Client: The target is the divalent-cation tolerance protein CutA from Pseudomonadota: MAVIAVLTNLPDSETAFNLAREVVHLRLAACANVLAPATSFYRWEGREEQATEVPVLIKSTPECYVRLESAIRKLHPYSLPEIIAWPLEGSPAYLRWVEQECQPEGAAVPKP

The starting nanobody, numbered sequentially along its chain, is: EVQLVESGGGLVQAGGSLRLSCVASGITLGYNIQAWYRQPPGNERDWVATILQRYKYYADSVKGRFTVSRDNAKNTLYLQMNSLEPEDTATYYCWDSAESIWGQGTLVTVSS

Computed backbone of the complex, before any changes:
């Protein structure tokens, strides 16, 4: 039984809702939580910057990952979007539900 | 230039073995997420395996026969394929999460 979390940060709620809705619709995720806005601090092009971002926490599978990342990149407005992932453990019933809801066969694998 | 180059494909008899290599340049495989996919003739790309940190995940059709591994010193991802069957005939592609890039593919033909 294998489930992963994927986190990405969007610049506003509209893009976050669109991304969350789409990845669940495509069955590349069982669930996508649009979280409360966060304040991000980072360096970019030699400057220290600060921005408000909306995190989206996605529950998916290793089989889905390539298709999921492709969908996120397509929907994400940044040229370098934050996309990070880690394995999840949790209640067996929940993890099984995530595996069952993720059906990547309906989404095309991105071509090179 | 960021590039993945697969090699090790060829013609093999059913029951045989092959080891595929995917050499990365311009990026470090390190702790990125990598995957192997395969495209049978006339079909869509199918998921074969994902490596996430030290966790390895496989499609049901290849479990017990295929092993994914990574040698960070050589910046190379491997797919060891044992007990090959004609249904394993496909072009095999590696993928790395850095820049979400694919290799060019290496053809594996398994004859009866």
């Amino acid at each position: 039984m294998a489930v992963i979390a994927v986190l990405t940060n969007l610049p506003d709620s509209e893009t976050a809702f669109n991304l969350a809705r789409e990845v669940v619709h495509l069955r590349l995720a069982a669930c996508a939580n649009v979280l409360a806005p966060a304040t991000s601090f980072y360096r970019w092009e030699g400057r220290e910057e600060q921005a408000t971002e909306v995190p989206v926490l996605i529950k998916s599978t290793p089989e889905c990952y390539v298709r999921l990342e492709s969908a996120i990149r397509k929907l994400h407005p940044y040229s370098l979007p934050e996309i990070i992932a880690w394995p999840l453990e949790g209640s067996p019933a929940y993890l099984r539900w995530v595996e069952q809801e993720c059906q990547p066969e309906g989404a095309a694998v991105p071509k090179p | 230039e960021v590039q993945l180059v697969e090699s090790g494909g060829g013609l093999v008899q059913a029951g045989g073995s092959l080891r595929l290599s995917c050499v990365a340049s311009g990026i470090t495989l390190g702790y990125n997420i990598q995957a192997w996919y395969r495209q049978p003739p006339g079909n869509e790309r199918d998921w074969v395996a994902t490596i996430l940190q030290r966790y390895k995940y496989y499609a049901d059709s290849v479990k017990g026969r295929f092993t994914v591994s990574r040698d960070n010193a050589k910046n190379t991802l491997y797919l060891q394929m044992n007990s090959l069957e004609p249904e394993d005939t496909a072009t095999y592609y590696c993928w790395d999460s850095a820049e979400s890039i694919w290799g060019q593919g290496t053809l594996v033909t398994v004859s009866s």

Consultant: Every structure and binding outcome here is a computed prediction, not a measurement.

Client: Real talk, are leucine in place of the binder's Trp95 and tyrosine in place of Ser100, both in CDR3, bad news for binding?

Consultant: No, the prediction is neutral, and the parent sequence stays. Trp95 covers the target's Tyr65, Val66 and Glu69, while leucine reaches only Val66. Tyr100 hydrogen-bonds to the target's Arg67 instead of Glu69. The binder shifts, and its new hydrogen bonds from Asn32 and Ser97 may offset lost packing.

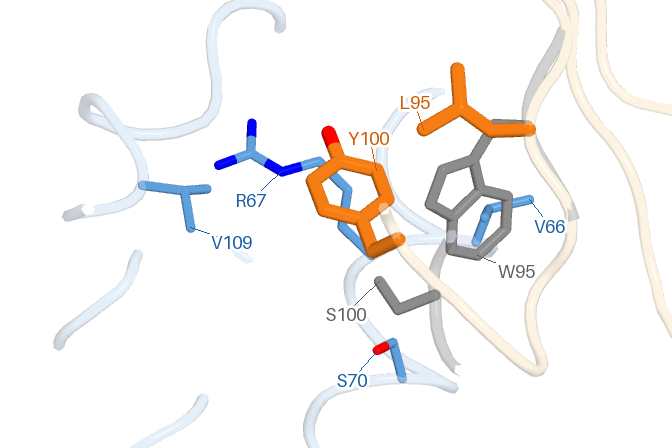
Leu95 and Tyr100 (orange) near the target's Val66 and Arg67 (blue), with the old side chains (gray) laid onto the new pose. Only one of the repeated predictions is pictured each time, with dashes for its possible hydrogen bonds; the text goes by what most predictions agree on, which may be fewer bonds.

Client: I'd welcome your opinion on whether tryptophan in place of Ile33, in CDR1, pushes affinity up or down.

Consultant: Far down, in the prediction. Ile33 rests against the target's Tyr65, and with tryptophan no reliable pose emerges, perhaps because the double ring lacks room.

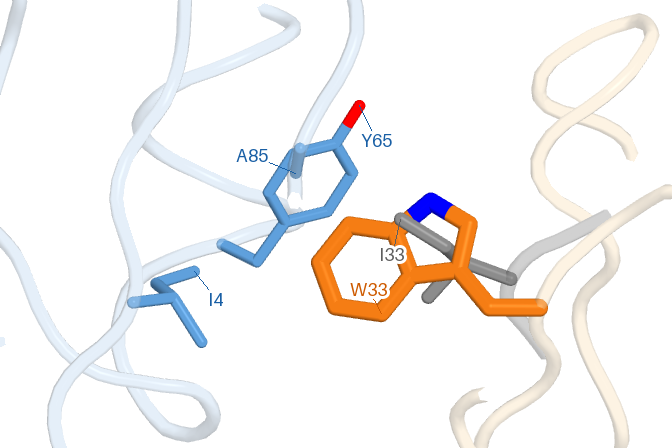
Tryptophan at 33 with the target's Ile4, Tyr65 and Ala85.

Client: With phenylalanine in place of both Leu52 and Tyr57, in CDR2, would binding be weaker or stronger?

Consultant: Weaker, the model suggests. Phe52 adds the target's Ile4 and Ala85 to leucine's Pro87 contact, and Phe57 keeps Ala2 and Pro62. But the binder's Arg45 and Thr50 lose packing on Pro112 and Pro62 respectively, which may outweigh that gain.

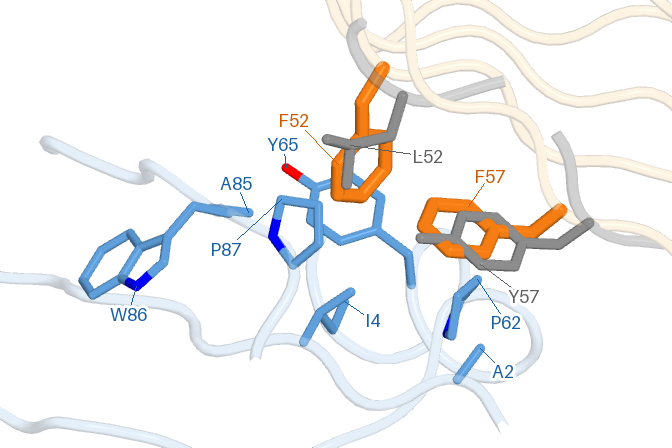
Phe52 and Phe57 with the target's Ala2, Ile4, Pro62, Ala85 and Pro87.

Client: Does proline in place of Ile33 reduce affinity?

Consultant: Yes, it reduces predicted affinity. Both residues touch the target's Tyr65, so contacts don't explain it. Proline may strain the backbone.

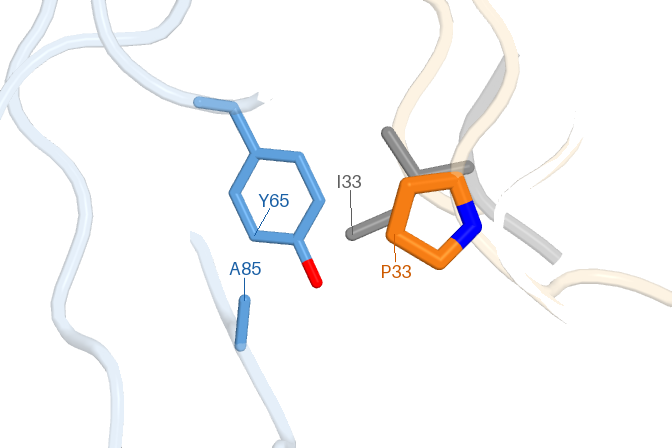
Proline at 33 with the target's Tyr65 and Ala85.

Client: Is the interaction likely to be reinforced by alanine in place of Gln53, in CDR2?

Consultant: Yes, it is predicted to be reinforced, and this design becomes the parent sequence. Glutamine only grazes the target's Pro87 and alanine makes no lasting contact, so the cause is unclear. Shedding a flexible polar side chain may help.

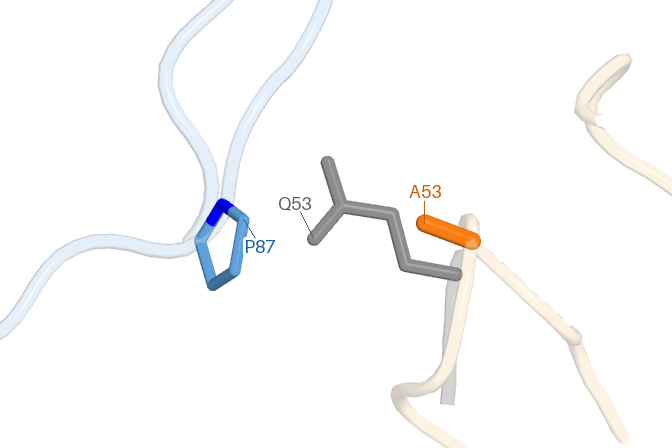
Alanine at 53 with the target's Pro87.

Client: Is isoleucine in place of Leu52 bad news?

Consultant: No, predicted binding is about level, so Leu52 stays. In this parent sequence leucine lies against the target's Ala85, whereas isoleucine meets Ile4, apparently an even hydrophobic trade.

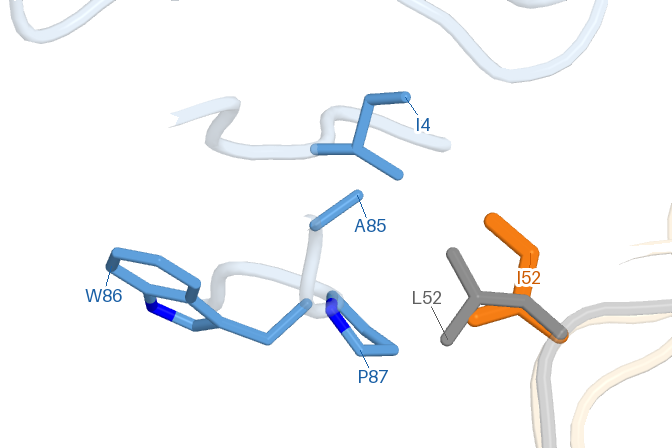
Isoleucine at 52 with the target's Ile4, Ala85, Trp86 and Pro87.

Client: Which way does affinity go with tyrosine in place of CDR2's Thr50 and CDR3's Glu99, leucine in place of Trp95 and tryptophan in place of Ser100?

Consultant: Sharply down, as modelled, with no dependable pose. Thr50 hydrogen-bonds to the backbone of the target's Pro62, and Ser100 now to both Glu69 and Arg73, which Glu99 merely brushes. Large rings could disrupt those bonds while leucine shrinks Trp95's footprint, but no single change can be blamed.

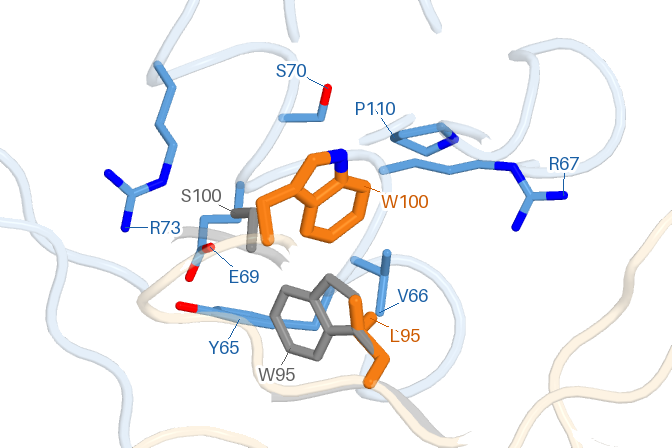
Leu95 and Trp100, laid onto the earlier pose, with the target's Tyr65, Val66, Glu69 and Arg73.

Client: Would threonine in place of Ile33 and aspartate in place of Ser100 bind weaker or stronger?

Consultant: Much weaker, by prediction, and the binder finds no convincing placement. Threonine brings a polar group to the hydrophobic contact with the target's Tyr65, and aspartate may repel its Glu69. Either could be responsible.

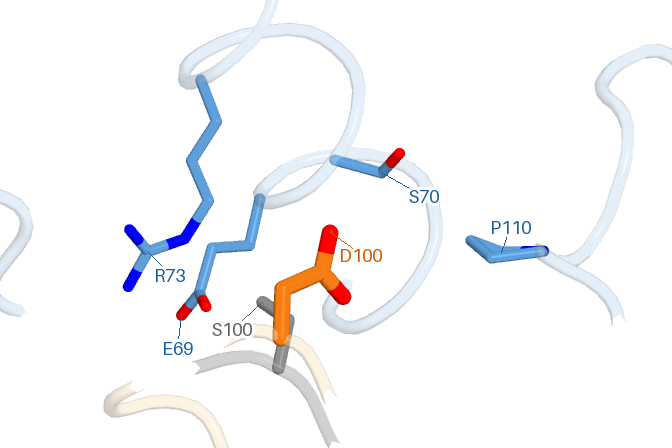
Aspartate at 100 with the target's Glu69, Ser70 and Arg73.

Client: Do valine in place of Ile33 and, in CDR2, isoleucine in place of Leu52, glutamate in place of Tyr55 and threonine in place of Lys56 reduce affinity?

Consultant: No, they raise predicted affinity, and all four carry forward. Val33 keeps the target's Tyr65, and Ile52 adds Ile4 to Ala85. Glu55 largely gives up tyrosine's Pro87 contact, and neither residue at 56 engages the target. Since Ile52 alone was neutral, the gain presumably involves the other changes.

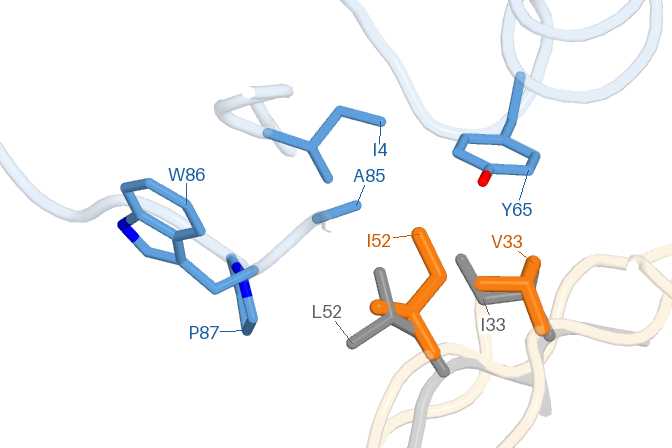
Val33 and Ile52 with the target's Ile4, Tyr65 and Ala85.

Client: Is the interaction reinforced by serine in place of Thr28 and asparagine in place of Tyr31, in CDR1?

Consultant: Yes, in the prediction, making this the new parent sequence. Neither position holds a target contact before or after, so the effect may be indirect, perhaps through loop shape.

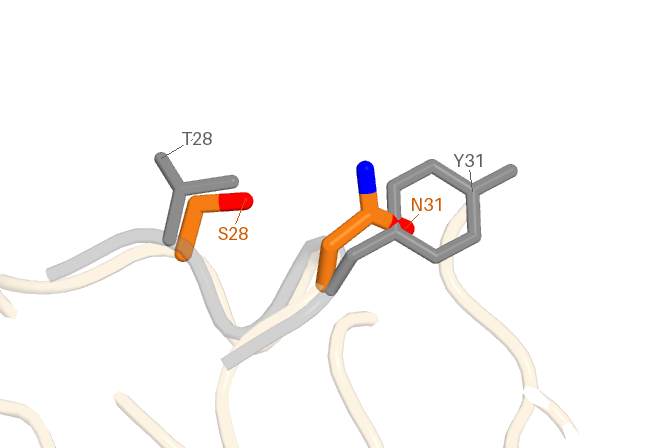
Ser28 and Asn31, with no target residue close enough to draw.

Client: Are valine in place of Ile52, serine in place of Glu99, and asparagine in place of both Tyr57 and Ser100 bad news?

Consultant: Yes, predicted binding suffers badly. Val52 trades the target's Ile4 for Trp86, Asn57 loses Ala2, and Ser99 drops a faint Arg73 contact. Asn100 touches Arg73 but forms neither of serine's hydrogen bonds. These losses probably add up.

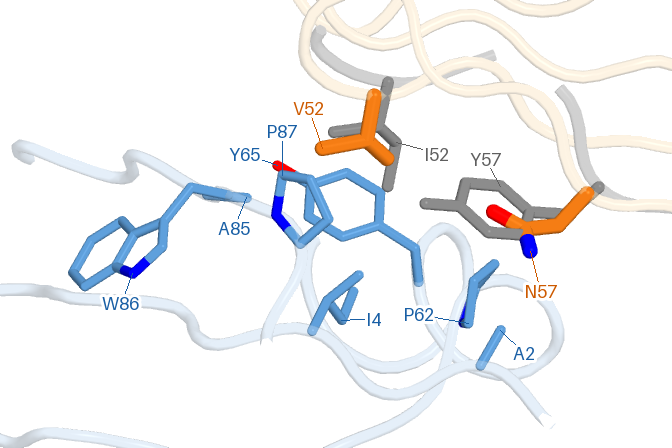
Val52 and Asn57 with the target's Ala2, Ile4, Pro62, Ala85 and Trp86.

Client: What is your opinion of valine in place of CDR1's Ala35, tyrosine in place of Ile52, phenylalanine in place of Tyr57 and aspartate in place of Ser100?

Consultant: Expected affinity falls steeply, with no trustworthy pose. Ala35 skims the target's Val66 and Ile52 fits against Ile4 and Ala85, so larger residues may crowd both spots. Phe57 loses a hydroxyl, and aspartate again risks repelling the target's Glu69. Their effects can't be separated.

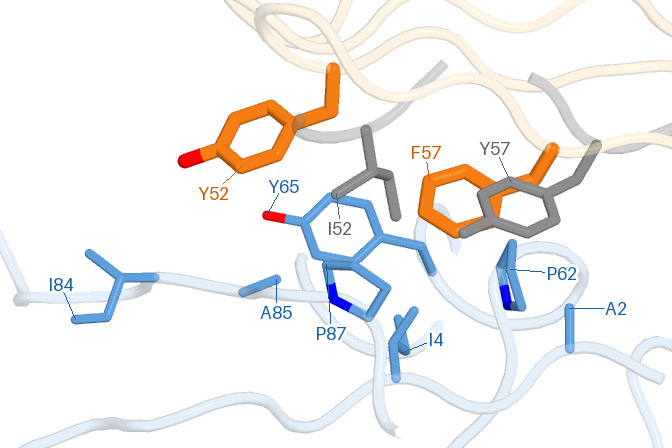
Tyr52 and Phe57 with the target's Ala2, Ile4, Pro62 and Ala85.

Client: Would phenylalanine in place of Ala53 and tryptophan in place of Glu99 bind weaker or stronger?

Consultant: Weaker, most likely, in the model. Ala53 by now nestles against the target's Pro87, a contact phenylalanine loses. Trp99, like glutamate, hardly reaches Arg73, so the added bulk seems to buy nothing.

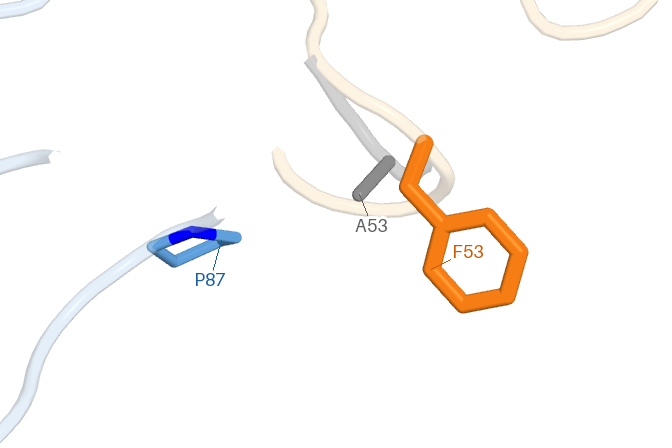
Phenylalanine at 53 with the target's Pro87.

Client: Do tryptophan in place of Ile52 and histidine in place of Tyr57 reduce affinity?

Consultant: Yes, greatly, as computed, leaving no credible pose. Tryptophan may be too large beside the target's Ile4 and Ala85, and the smaller, more polar histidine may cover Ala2 and Pro62 less well than tyrosine.

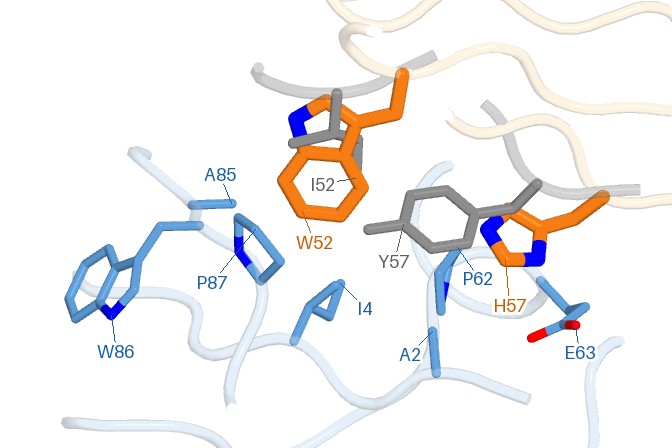
Trp52 and His57 with the target's Ala2, Ile4, Pro62 and Ala85.

Client: Is binding reinforced by lysine in place of CDR1's Gly30, isoleucine in place of Val33, leucine in place of Ile52 and tyrosine in place of Glu55?

Consultant: No, it is predicted to be undermined. Position 30 stays clear of the target, Ile33 keeps the target's Tyr65, and Tyr55 regains Pro87. However, Leu52 leaves Ile4 and Ala85 for Trp86, while the binder's Ala53 loses Pro87 and its Ser100 loses the Arg73 bond, which may explain the decline.

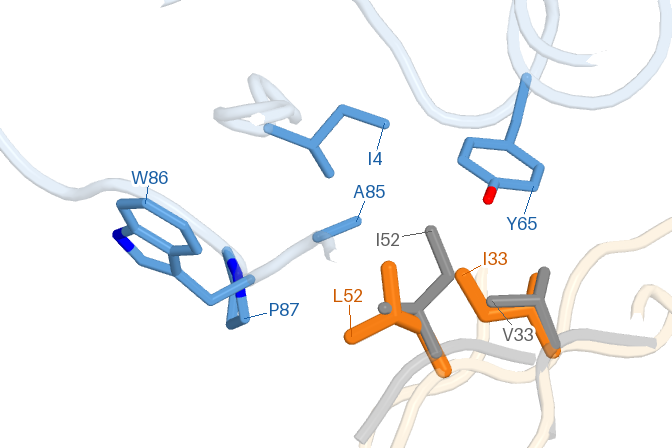
Ile33 and Leu52 with the target's Ile4, Tyr65, Ala85 and Trp86.

Client: Are leucine in place of both Ile52 and Glu55, arginine in place of Tyr57 and methionine in place of Trp95 bad news?

Consultant: Yes, very bad for predicted binding, and no pose is reliable. Besides altering the contacts near the target's Ile4 and Pro87, this removes the rings covering Ala2 and Pro62 and spanning Tyr65, Val66 and Glu69. Flexible side chains may be poor substitutes.

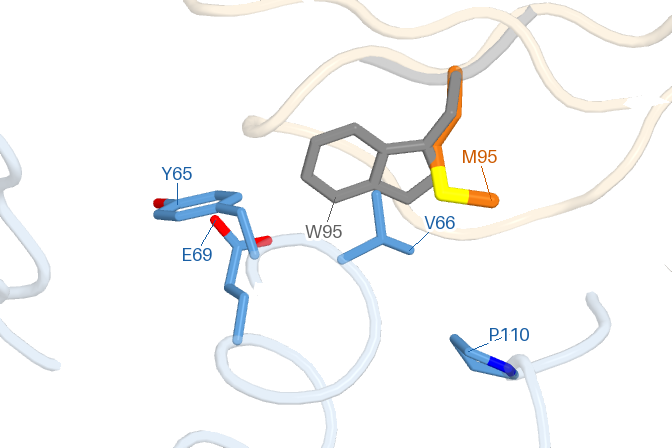
Methionine at 95, laid onto the earlier pose, with the target's Tyr65, Val66 and Glu69.

Client: Do glycine in place of Ala35, tyrosine in place of Thr50, and arginine in place of both Glu55 and Ser100 push affinity up or down?

Consultant: Far down, by prediction, without a convincing pose. Positions 35 and 55 have only marginal contacts, so likelier causes are tyrosine crowding the target's Pro62 or arginine repelling its Arg73, though neither is isolated.

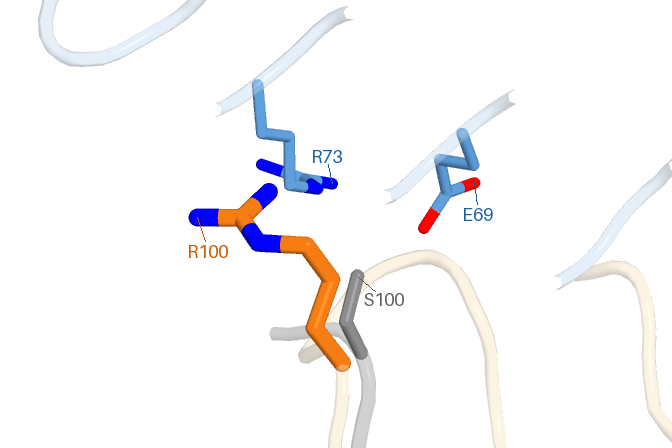
Arginine at 100, laid onto the earlier pose, with the target's Glu69 and Arg73.

Client: Which design comes out best?

Consultant: The one carrying Ser28, Asn31, Val33, Ile52, Ala53, Glu55 and Thr56. It has a confidently modelled interface and is predicted to bind far better than the start: EVQLVESGGGLVQAGGSLRLSCVASGISLGNNVQAWYRQPPGNERDWVATIIARETYYADSVKGRFTVSRDNAKNTLYLQMNSLEPEDTATYYCWDSAESIWGQGTLVTVSS

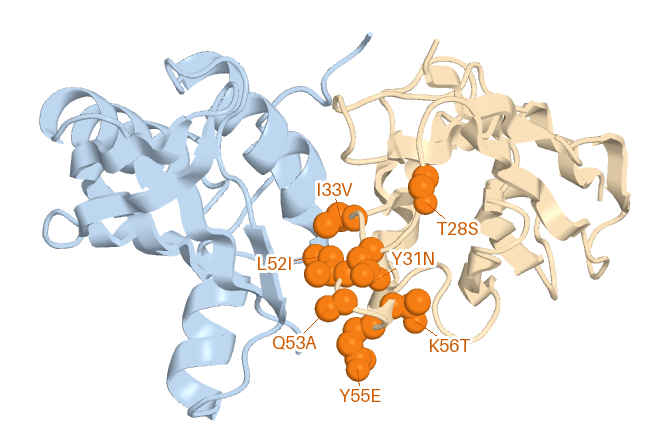
The final complex, with the target pale blue, the binder pale orange and side chains that differ from the start as orange spheres.

Client: What does this target want from a binder?

Consultant: The predictions favor aromatic coverage of its helical surface and tail. The binder's Trp95 spans Tyr65, Val66 and Glu69. Its framework residues, never varied here, add more: Trp47 on Pro62 and Glu63, Tyr37 and Trp102 on Val66 and Val109 with hydrogen bonds nearby, and Arg45 on Val109.

Around these, they favor compact hydrophobic side chains: valine or isoleucine at 33 for the target's Tyr65, isoleucine at 52 for Ile4 and Ala85, and alanine at 53 for Pro87. Tyrosine at 57 suits Ala2 and Pro62. Small hydroxyl-bearing residues supply hydrogen bonds, Thr50 to the target's Pro62 backbone and Ser100 to Glu69 and Arg73.

They argue against tryptophan or proline at 33. More tentatively, since those changes came in groups, they disfavor rings at 50, 52 or 53, replacing Tyr57, and a charge at 100.